# Design review: a minibinder for a FeoA domain protein

The target is a FeoA domain protein from Eubacteriales.

Target sequence: MTSEQAVSSKFQRERNPMVSAPQIPLAMVSGGETVKVLSIRGKDEVQRFLRNLGFIEGAEVTVISELGGNVIVSVKGTRVAVSKSMAARVVTG

Starting binder sequence: SVDLANPQYFTIAFEEPQSPEEAARVLRRVLEFIKRTAPGEDILLTLLFGPPVSERDKEYLREAFARFVRELGLDPGKILYEVITLAELNQ

Folding the sequences together gives this model.
Amino acid sequence: MTSEQAVSSKFQRERNPMVSAPQIPLAMVSGGETVKVLSIRGKDEVQRFLRNLGFIEGAEVTVISELGGNVIVSVKGTRVAVSKSMAARVVTG
Amino acid sequence: SVDLANPQYFTIAFEEPQSPEEAARVLRRVLEFIKRTAPGEDILLTLLFGPPVSERDKEYLREAFARFVRELGLDPGKILYEVITLAELNQ
Repeated sequence: MTSEQAVSSKFQRERNPMVSAPQIPLAMVSGGETVKVLSIRGKDEVQRFLRNLGFIEGAEVTVISELGGNVIVSVKGTRVAVSKSMAARVVTG
Repeated sequence: SVDLANPQYFTIAFEEPQSPEEAARVLRRVLEFIKRTAPGEDILLTLLFGPPVSERDKEYLREAFARFVRELGLDPGKILYEVITLAELNQ
């Protein structure tokens, strides 16, 4: 019983990590890489703001450059400069 | 003036309230980027704010843009510039 409980606990912890391993925040995507938007984290107002900029599920985003505390990305044919804090809320894959 | 047939589009997004001075610092960094990567190209440059922005702050940002364009040696006739809020965009 003890070893089965230990295995069950380990299995339960590992069940949560099976969400896509390559998900990363846009803020950590390397320059020149193209990724897809998977989701947006944050309050509803933040999510609406980012969606209005074109960060919607399935959108392709290319990281163009980092400029101090901001990143420039290409999304829906527009170059958009957002804060790294805001880019961190865009989950990509 | 800007050639609207084939411009490059830039949007600087400000999702949370911040001082006009902080927004101007980001504006300058983006203009420096434009100078390095797209000199002489037709540009549509929008500062887009989620929260409301006073007319005083919009005027400050227009004056900052004009100053930075002059200091960086950019052609003001090649950059169409506007400061707008989400509320204004959705009208």

Every structure and every change in binding described here is a computational prediction, unconfirmed by measurement.

## Round 1: A13Y/F33W

Here A13Y/F33W sharply lowers predicted binding relative to the starting design, which remains the incumbent. Binder A13, on the first strand, pairs its backbone with target A81 and rests against target F49 and L53. Binder F33, on the first helix, covers target I64, S65, L67 and I72. With both side chains enlarged, the binder has no reliable placement. Crowding is plausible, but this pair alone cannot show where.

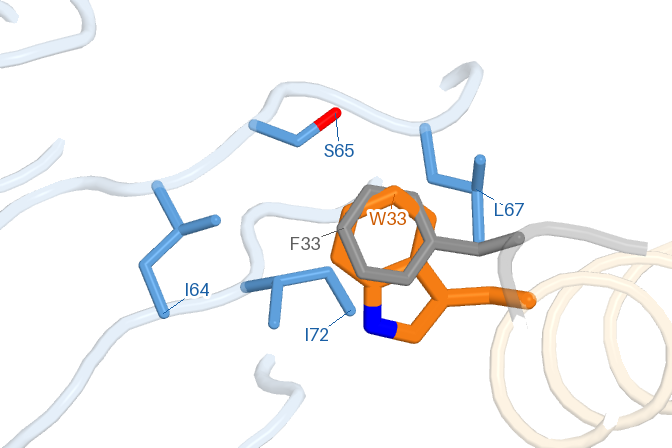
F33W beside target I64, S65, L67 and I72, with the old side chain in gray, the new one in orange and target residues in blue. Dashes in these pictures mark polar contacts in a single prediction; the text counts only contacts that most of the models share.

## Round 2: E15W/F33K

Once E15W/F33K is made, the modelled interaction is severely undermined. In the incumbent, loop residue E15 lies against target F49 and M86 and hydrogen-bonds to target S83. The variant yields no dependable complex. Lysine at binder position 33 would bring a charge to a largely hydrophobic patch, a likely cost, though the bulky W15 may also contribute.

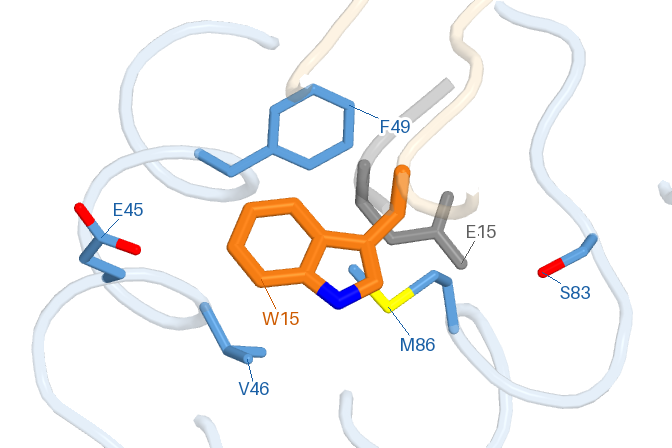
E15W with target E45, V46, F49, S83 and M86.

## Round 3: F14D/L48A

With F14D/L48A, the binder is expected to bind far less strongly. Its L48, on the second strand, meets target F49 and L53, whereas its F14 only grazes F49. Alanine would remove much of that hydrophobic cover, and aspartate may destabilize the binder's first strand. Both are inferences, since the variant's position on the target is uncertain.

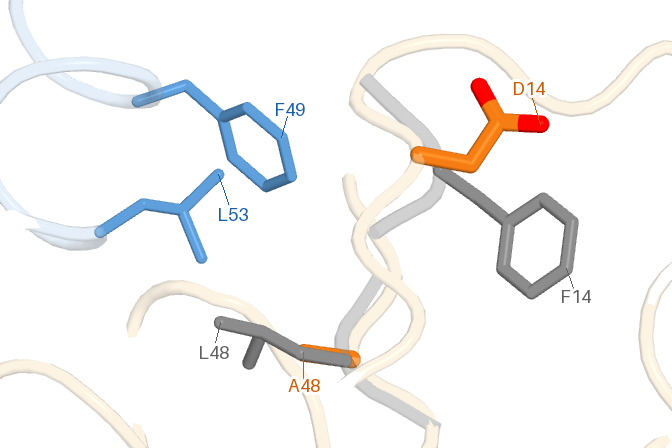
F14D/L48A laid onto the incumbent's pose, near target F49 and L53.

## Round 4: Y9Q/I12R

The computed result for Y9Q/I12R is much weaker binding. Both positions lie on the binder strand that pairs with the target: Y9 touches target T78 and shares a backbone hydrogen bond with target R79, while I12 leans on target A81. No convincing bound arrangement emerges. Replacing two good strand formers with flexible polar residues may loosen the pairing.

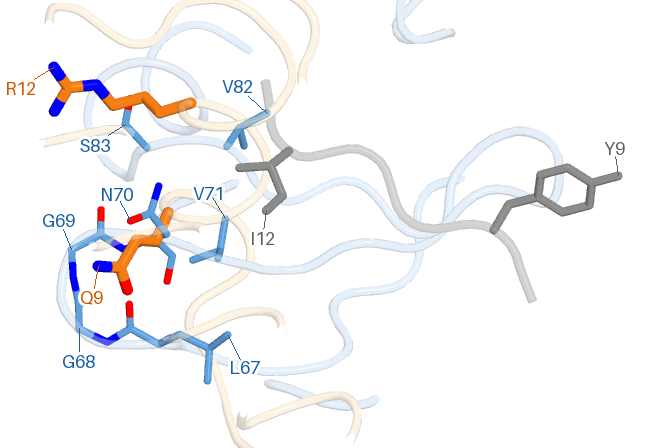
Y9Q/I12R overlaid on the incumbent's pose, with target L67, N70, V71, V82 and S83.

## Round 5: Y9R/F33W

Predicted affinity after Y9R/F33W is greatly improved, and this variant becomes the incumbent. Binder R9 keeps the tyrosine's contact with target T78 and its backbone bond to target R79. Binder W33 still covers target I64, S65, L67 and I72, but also reaches R79 and hydrogen-bonds to S65.

Tryptophan offers a broader ring and a hydrogen-bond donor, which may suit a hydrophobic patch with a polar rim. The new contacts belong to W33, although neither mutation is tested alone. Its presence here also points to A13Y as the likelier liability in round 1.

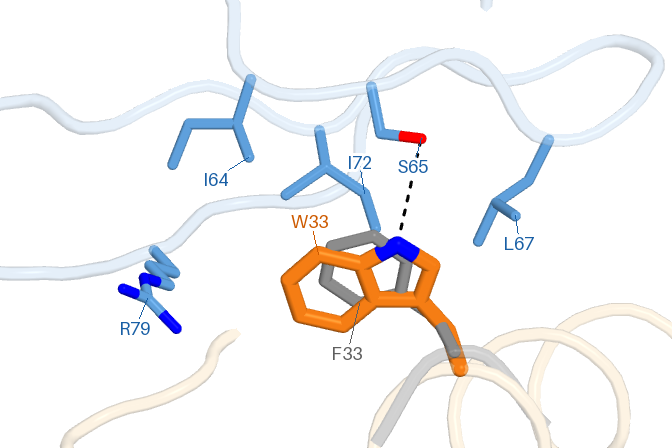
F33W among target I64, S65, L67, I72 and R79.

## Round 6: R9Y/R29Y

The R9Y/R29Y variant is assessed next, and its predicted binding is far weaker than the incumbent's. It restores the starting tyrosine beside target T78 and replaces binder R29, a first-helix residue that now only brushes target L67 and N70. The complex cannot be modelled with confidence. Either arginine could matter more than its contacts suggest.

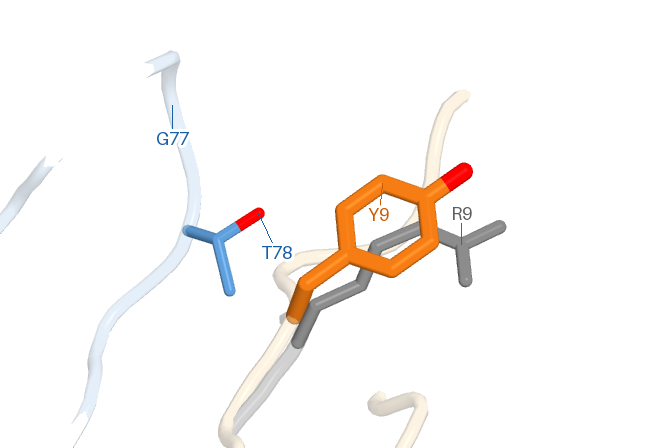
R9Y next to target G77 and T78.

## Round 7: E15P/G50K

Here E15P/G50K lowers predicted binding. Binder P15 retains contact with target F49 and M86 but loses the incumbent's contact with target V46. In another binder loop, G50 scarcely reaches target F49, whereas K50 lies against F49 and E45 and forms a salt bridge with the latter. The added contacts bring no net benefit, perhaps because introducing proline or removing glycine restricts the shapes these loops can take.

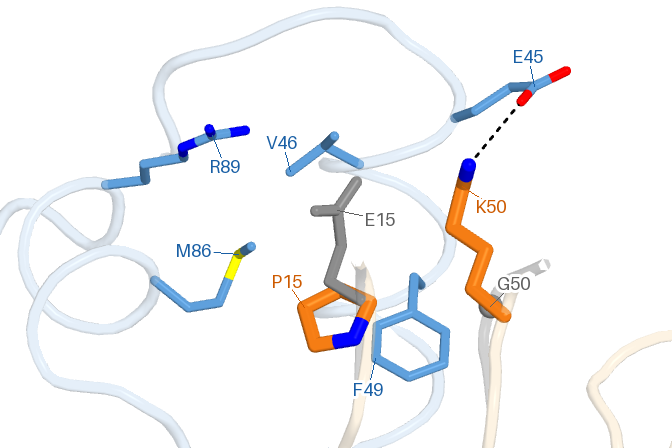
E15P/G50K with target E45, V46, F49, M86 and R89.

## Round 8: I12H/F14L

Once I12H/F14L is made, the computed interaction is greatly weakened, with no trustworthy binding geometry. In the incumbent, I12 and F14 make only glancing contact with target A81 and F49, respectively, so lost contacts hardly explain the result. These side chains may instead support the binder's own fold around its first strand.

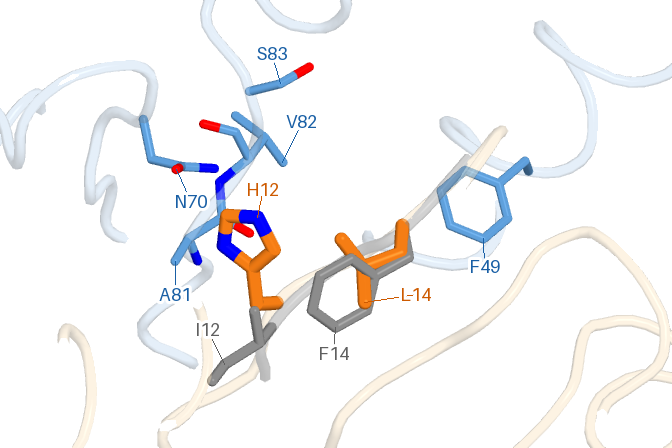
I12H/F14L superimposed on the incumbent's pose, with target F49, N70, A81, V82 and S83.

## Round 9: I12F/A13V

If the binder carries I12F/A13V, it is predicted to bind much less strongly. No clear docking remains. The backbone bond to target A81 holds binder A13 close to target F49 and L53, where even valine's branch may be too much. The larger ring at binder position 12 could share the blame.

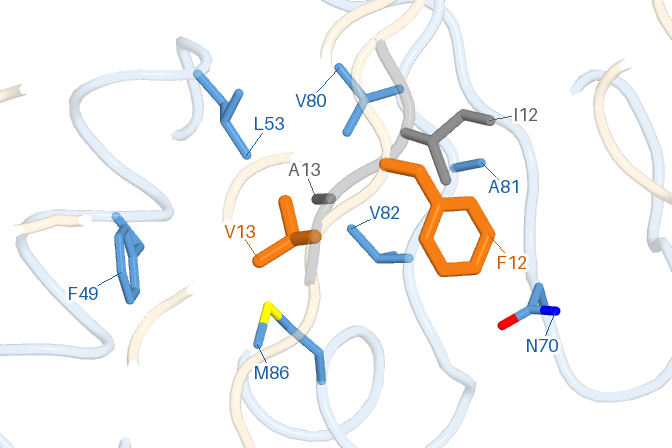
I12F/A13V amid target F49, L53, N70, V80, A81, V82 and M86.

## Round 10: R9E/F10Q

For R9E/F10Q, computation gives far weaker binding. Binder F10 normally lies against target I72 and R79, and glutamine would offer them less nonpolar surface. R9E meanwhile reverses the binder's charge beside target T78. Without a credible model of the complex, the two effects cannot be separated.

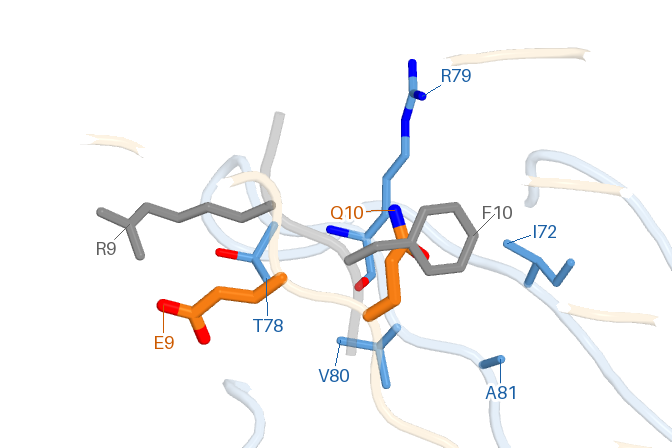
R9E/F10Q alongside target I72, T78, R79, V80 and A81.

## Round 11: R9E/A13Q

Expected affinity after R9E/A13Q is steeply reduced, and the binding mode is unresolved. Glutamine would put a longer, polar side chain where binder A13 meets the hydrophobic target F49 and L53. That looks unfavorable, but R9E also appears in the previous loss and may contribute to both.

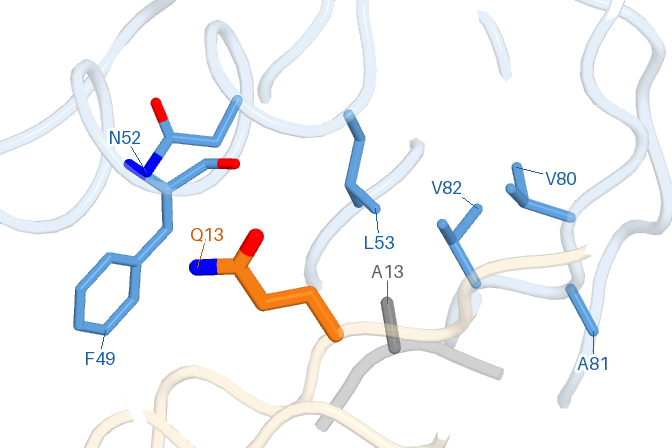
A13Q with target F49, N52, L53, V80, A81 and V82.

## Round 12: A13W

The A13W variant has modelled binding far below the incumbent's, and no assured position on the target. This single mutation isolates binder position 13. Tryptophan is chemically compatible with target F49 and L53, so size is the likely problem: making room for it could pull the binder's backbone away from target A81.

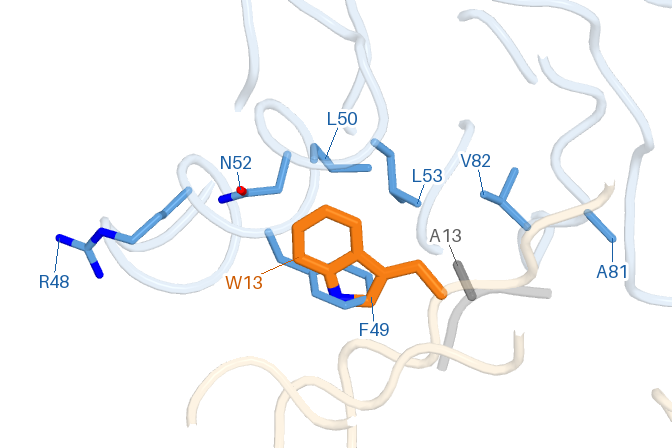
A13W placed on the incumbent's pose, among target R48, F49, L50, N52, L53, A81 and V82.

## Round 13: F10I/A13R

Here F10I/A13R cuts predicted binding heavily, leaving the complex ill defined. Isoleucine removes the binder's aromatic ring from target I72 and R79, while arginine brings length and charge toward target F49 and L53. Crowding at binder position 13 would fit the earlier rounds, and the effect of F10I itself stays unknown.

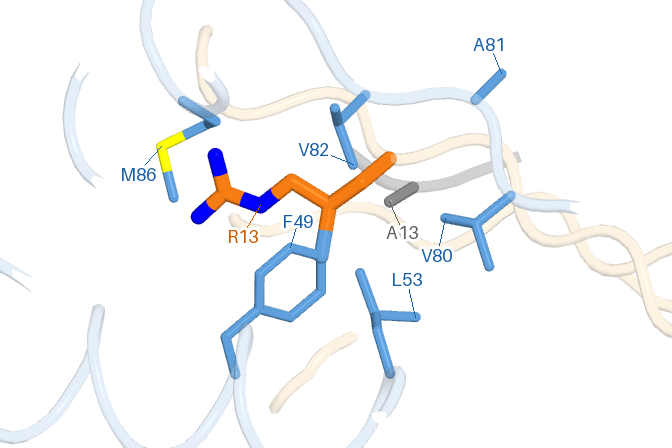
A13R near target F49, L53, V80, A81, V82 and M86.

## Round 14: A13M

Once A13M is made, the predicted interaction is badly undermined, and the binder cannot be placed reliably. Methionine is flexible, unbranched and hydrophobic, so it is a gentler test of the space beside target F49 and L53. The loss suggests that there is room for little more than alanine's methyl group.

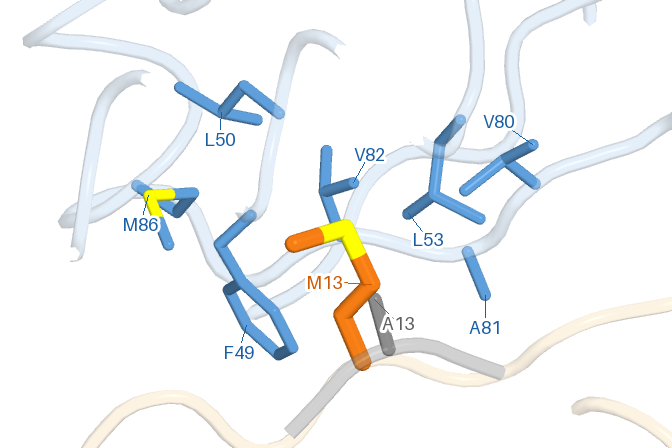
A13M with target F49, L50, L53, V80, A81, V82 and M86.

## Round 15: F10W

With F10W, the binder is expected to bind much more strongly, and the mutation joins Y9R/F33W in the incumbent. Binder W10 has the same partners as phenylalanine, target I72 and R79. Nearby, binder Q8 gains contact with R79 as binder W33 gives it up.

The gain belongs to this one mutation. The wider ring probably covers the target's isoleucine and long arginine side chain more fully, and the rearrangement around R79 may help.

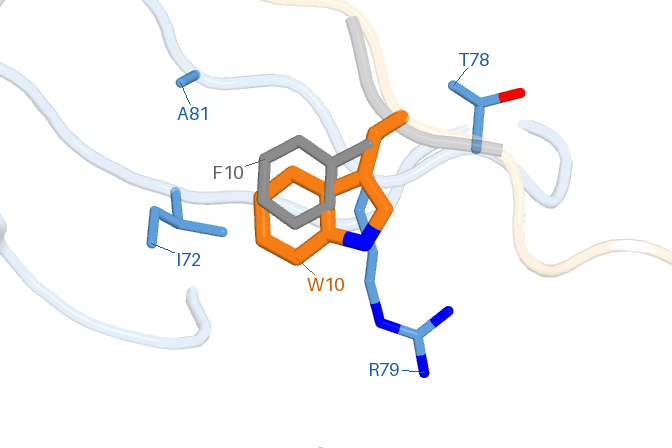
F10W beside target I72, T78, R79 and A81.

## Round 16: G50W/N90S

The computed outcome of G50W/N90S is much weaker binding. Binder W50 spreads over target E45, V46 and F49, where glycine only skims F49. On the binder's third helix, position 90 trades a faint contact with target N52 for one with target R48. These contacts do not explain the loss. As in round 7, the binder loop may need glycine's flexibility, but neither round isolates position 50.

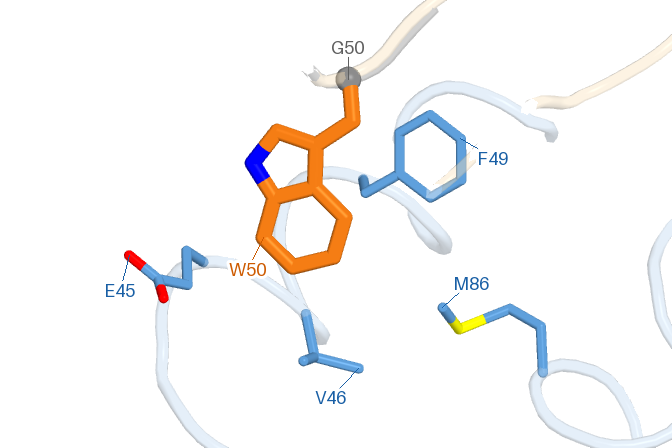
G50W with target E45, V46, F49 and M86.

## Round 17: E15D

Predicted affinity after E15D is essentially unchanged, so the incumbent stays. The shorter binder side chain still touches target F49 and M86 but loses the hydrogen bond to target S83. That bond apparently adds little, as is common for polar contacts that compete with water.

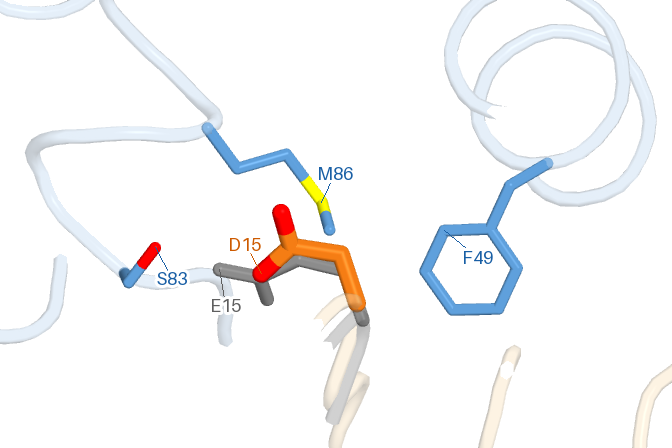
E15D near target F49, S83 and M86.

## Round 18: E15G/F65I

The E15G/F65I variant shows stronger predicted binding than the incumbent and replaces it. Binder G15 has almost no contact with target F49 and M86. However, neighboring binder E16 settles against M86 and regains the salt bridge to target R89 seen in the starting design, while binder L86 gains contact with target R48.

Glycine may let the loop position E16 better. Binder position 65, on the second helix, has no persistent target contact before or after, but F65I could act through the fold, so the credit cannot be assigned to either mutation.

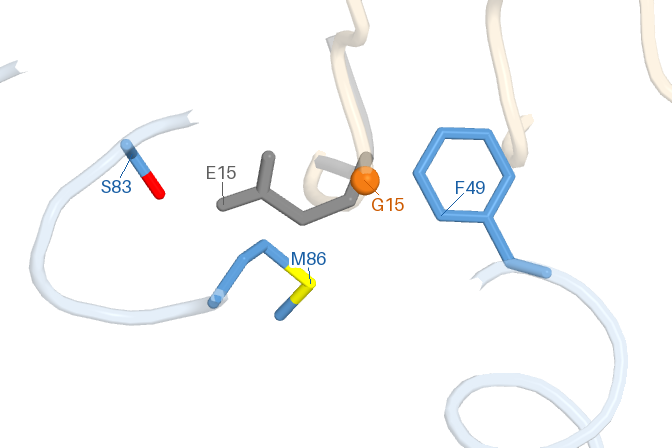
E15G beside target F49, S83 and M86.

## The resulting design

The best design overall is the round 18 variant. It carries Y9R/F10W/E15G/F33W/F65I, has a confidently modelled interface, and is predicted to bind far better than the start.

Final binder sequence: SVDLANPQRWTIAFGEPQSPEEAARVLRRVLEWIKRTAPGEDILLTLLFGPPVSERDKEYLREAIARFVRELGLDPGKILYEVITLAELNQ

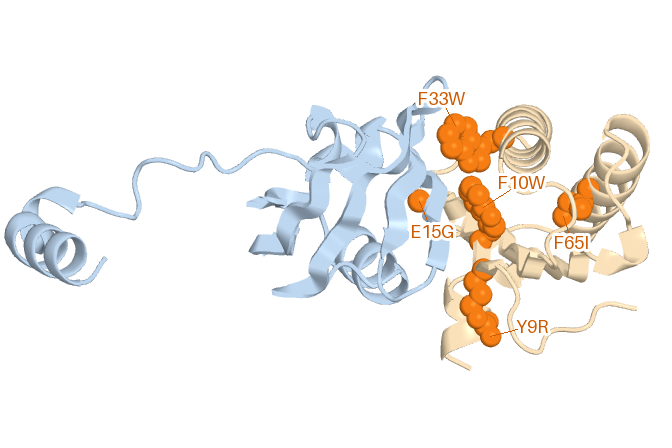
The whole final complex, with the target in pale blue, the binder in pale orange and side chains that differ from the start as orange spheres.

## What this target wants from a binder

The predictions favor a binder strand paired with the target's, with backbone hydrogen bonds from binder R9, T11 and A13 to target R79 and A81. Alanine is preferred at position 13, where it fits against target F49, L53 and V82. Every larger residue tried there accompanies a large predicted loss, and tryptophan and methionine each cause one alone.

Large aromatic side chains are favored at binder positions 10 and 33, with W10 on target I72 and R79, and W33 on target S65, L67 and I72. The evidence for W10 is direct, while W33 and R9 are supported as a pair. Hydrophobic residues also cover the target's helix: binder L48 meets target F49 and L53, and binder L86 meets target R48, F49 and N52. At the edge, the best model places acidic binder E16 against target R89, with glycine just before it.

The predictions argue most clearly against bulk at binder position 13. More tentatively, because the mutations come in pairs, they discourage polar replacements at binder positions 10 and 33, glutamate at 9, shortening L48, and replacing I12, F14, R29 or G50. Extra contacts alone, such as those made from position 50, do not ensure better predicted binding.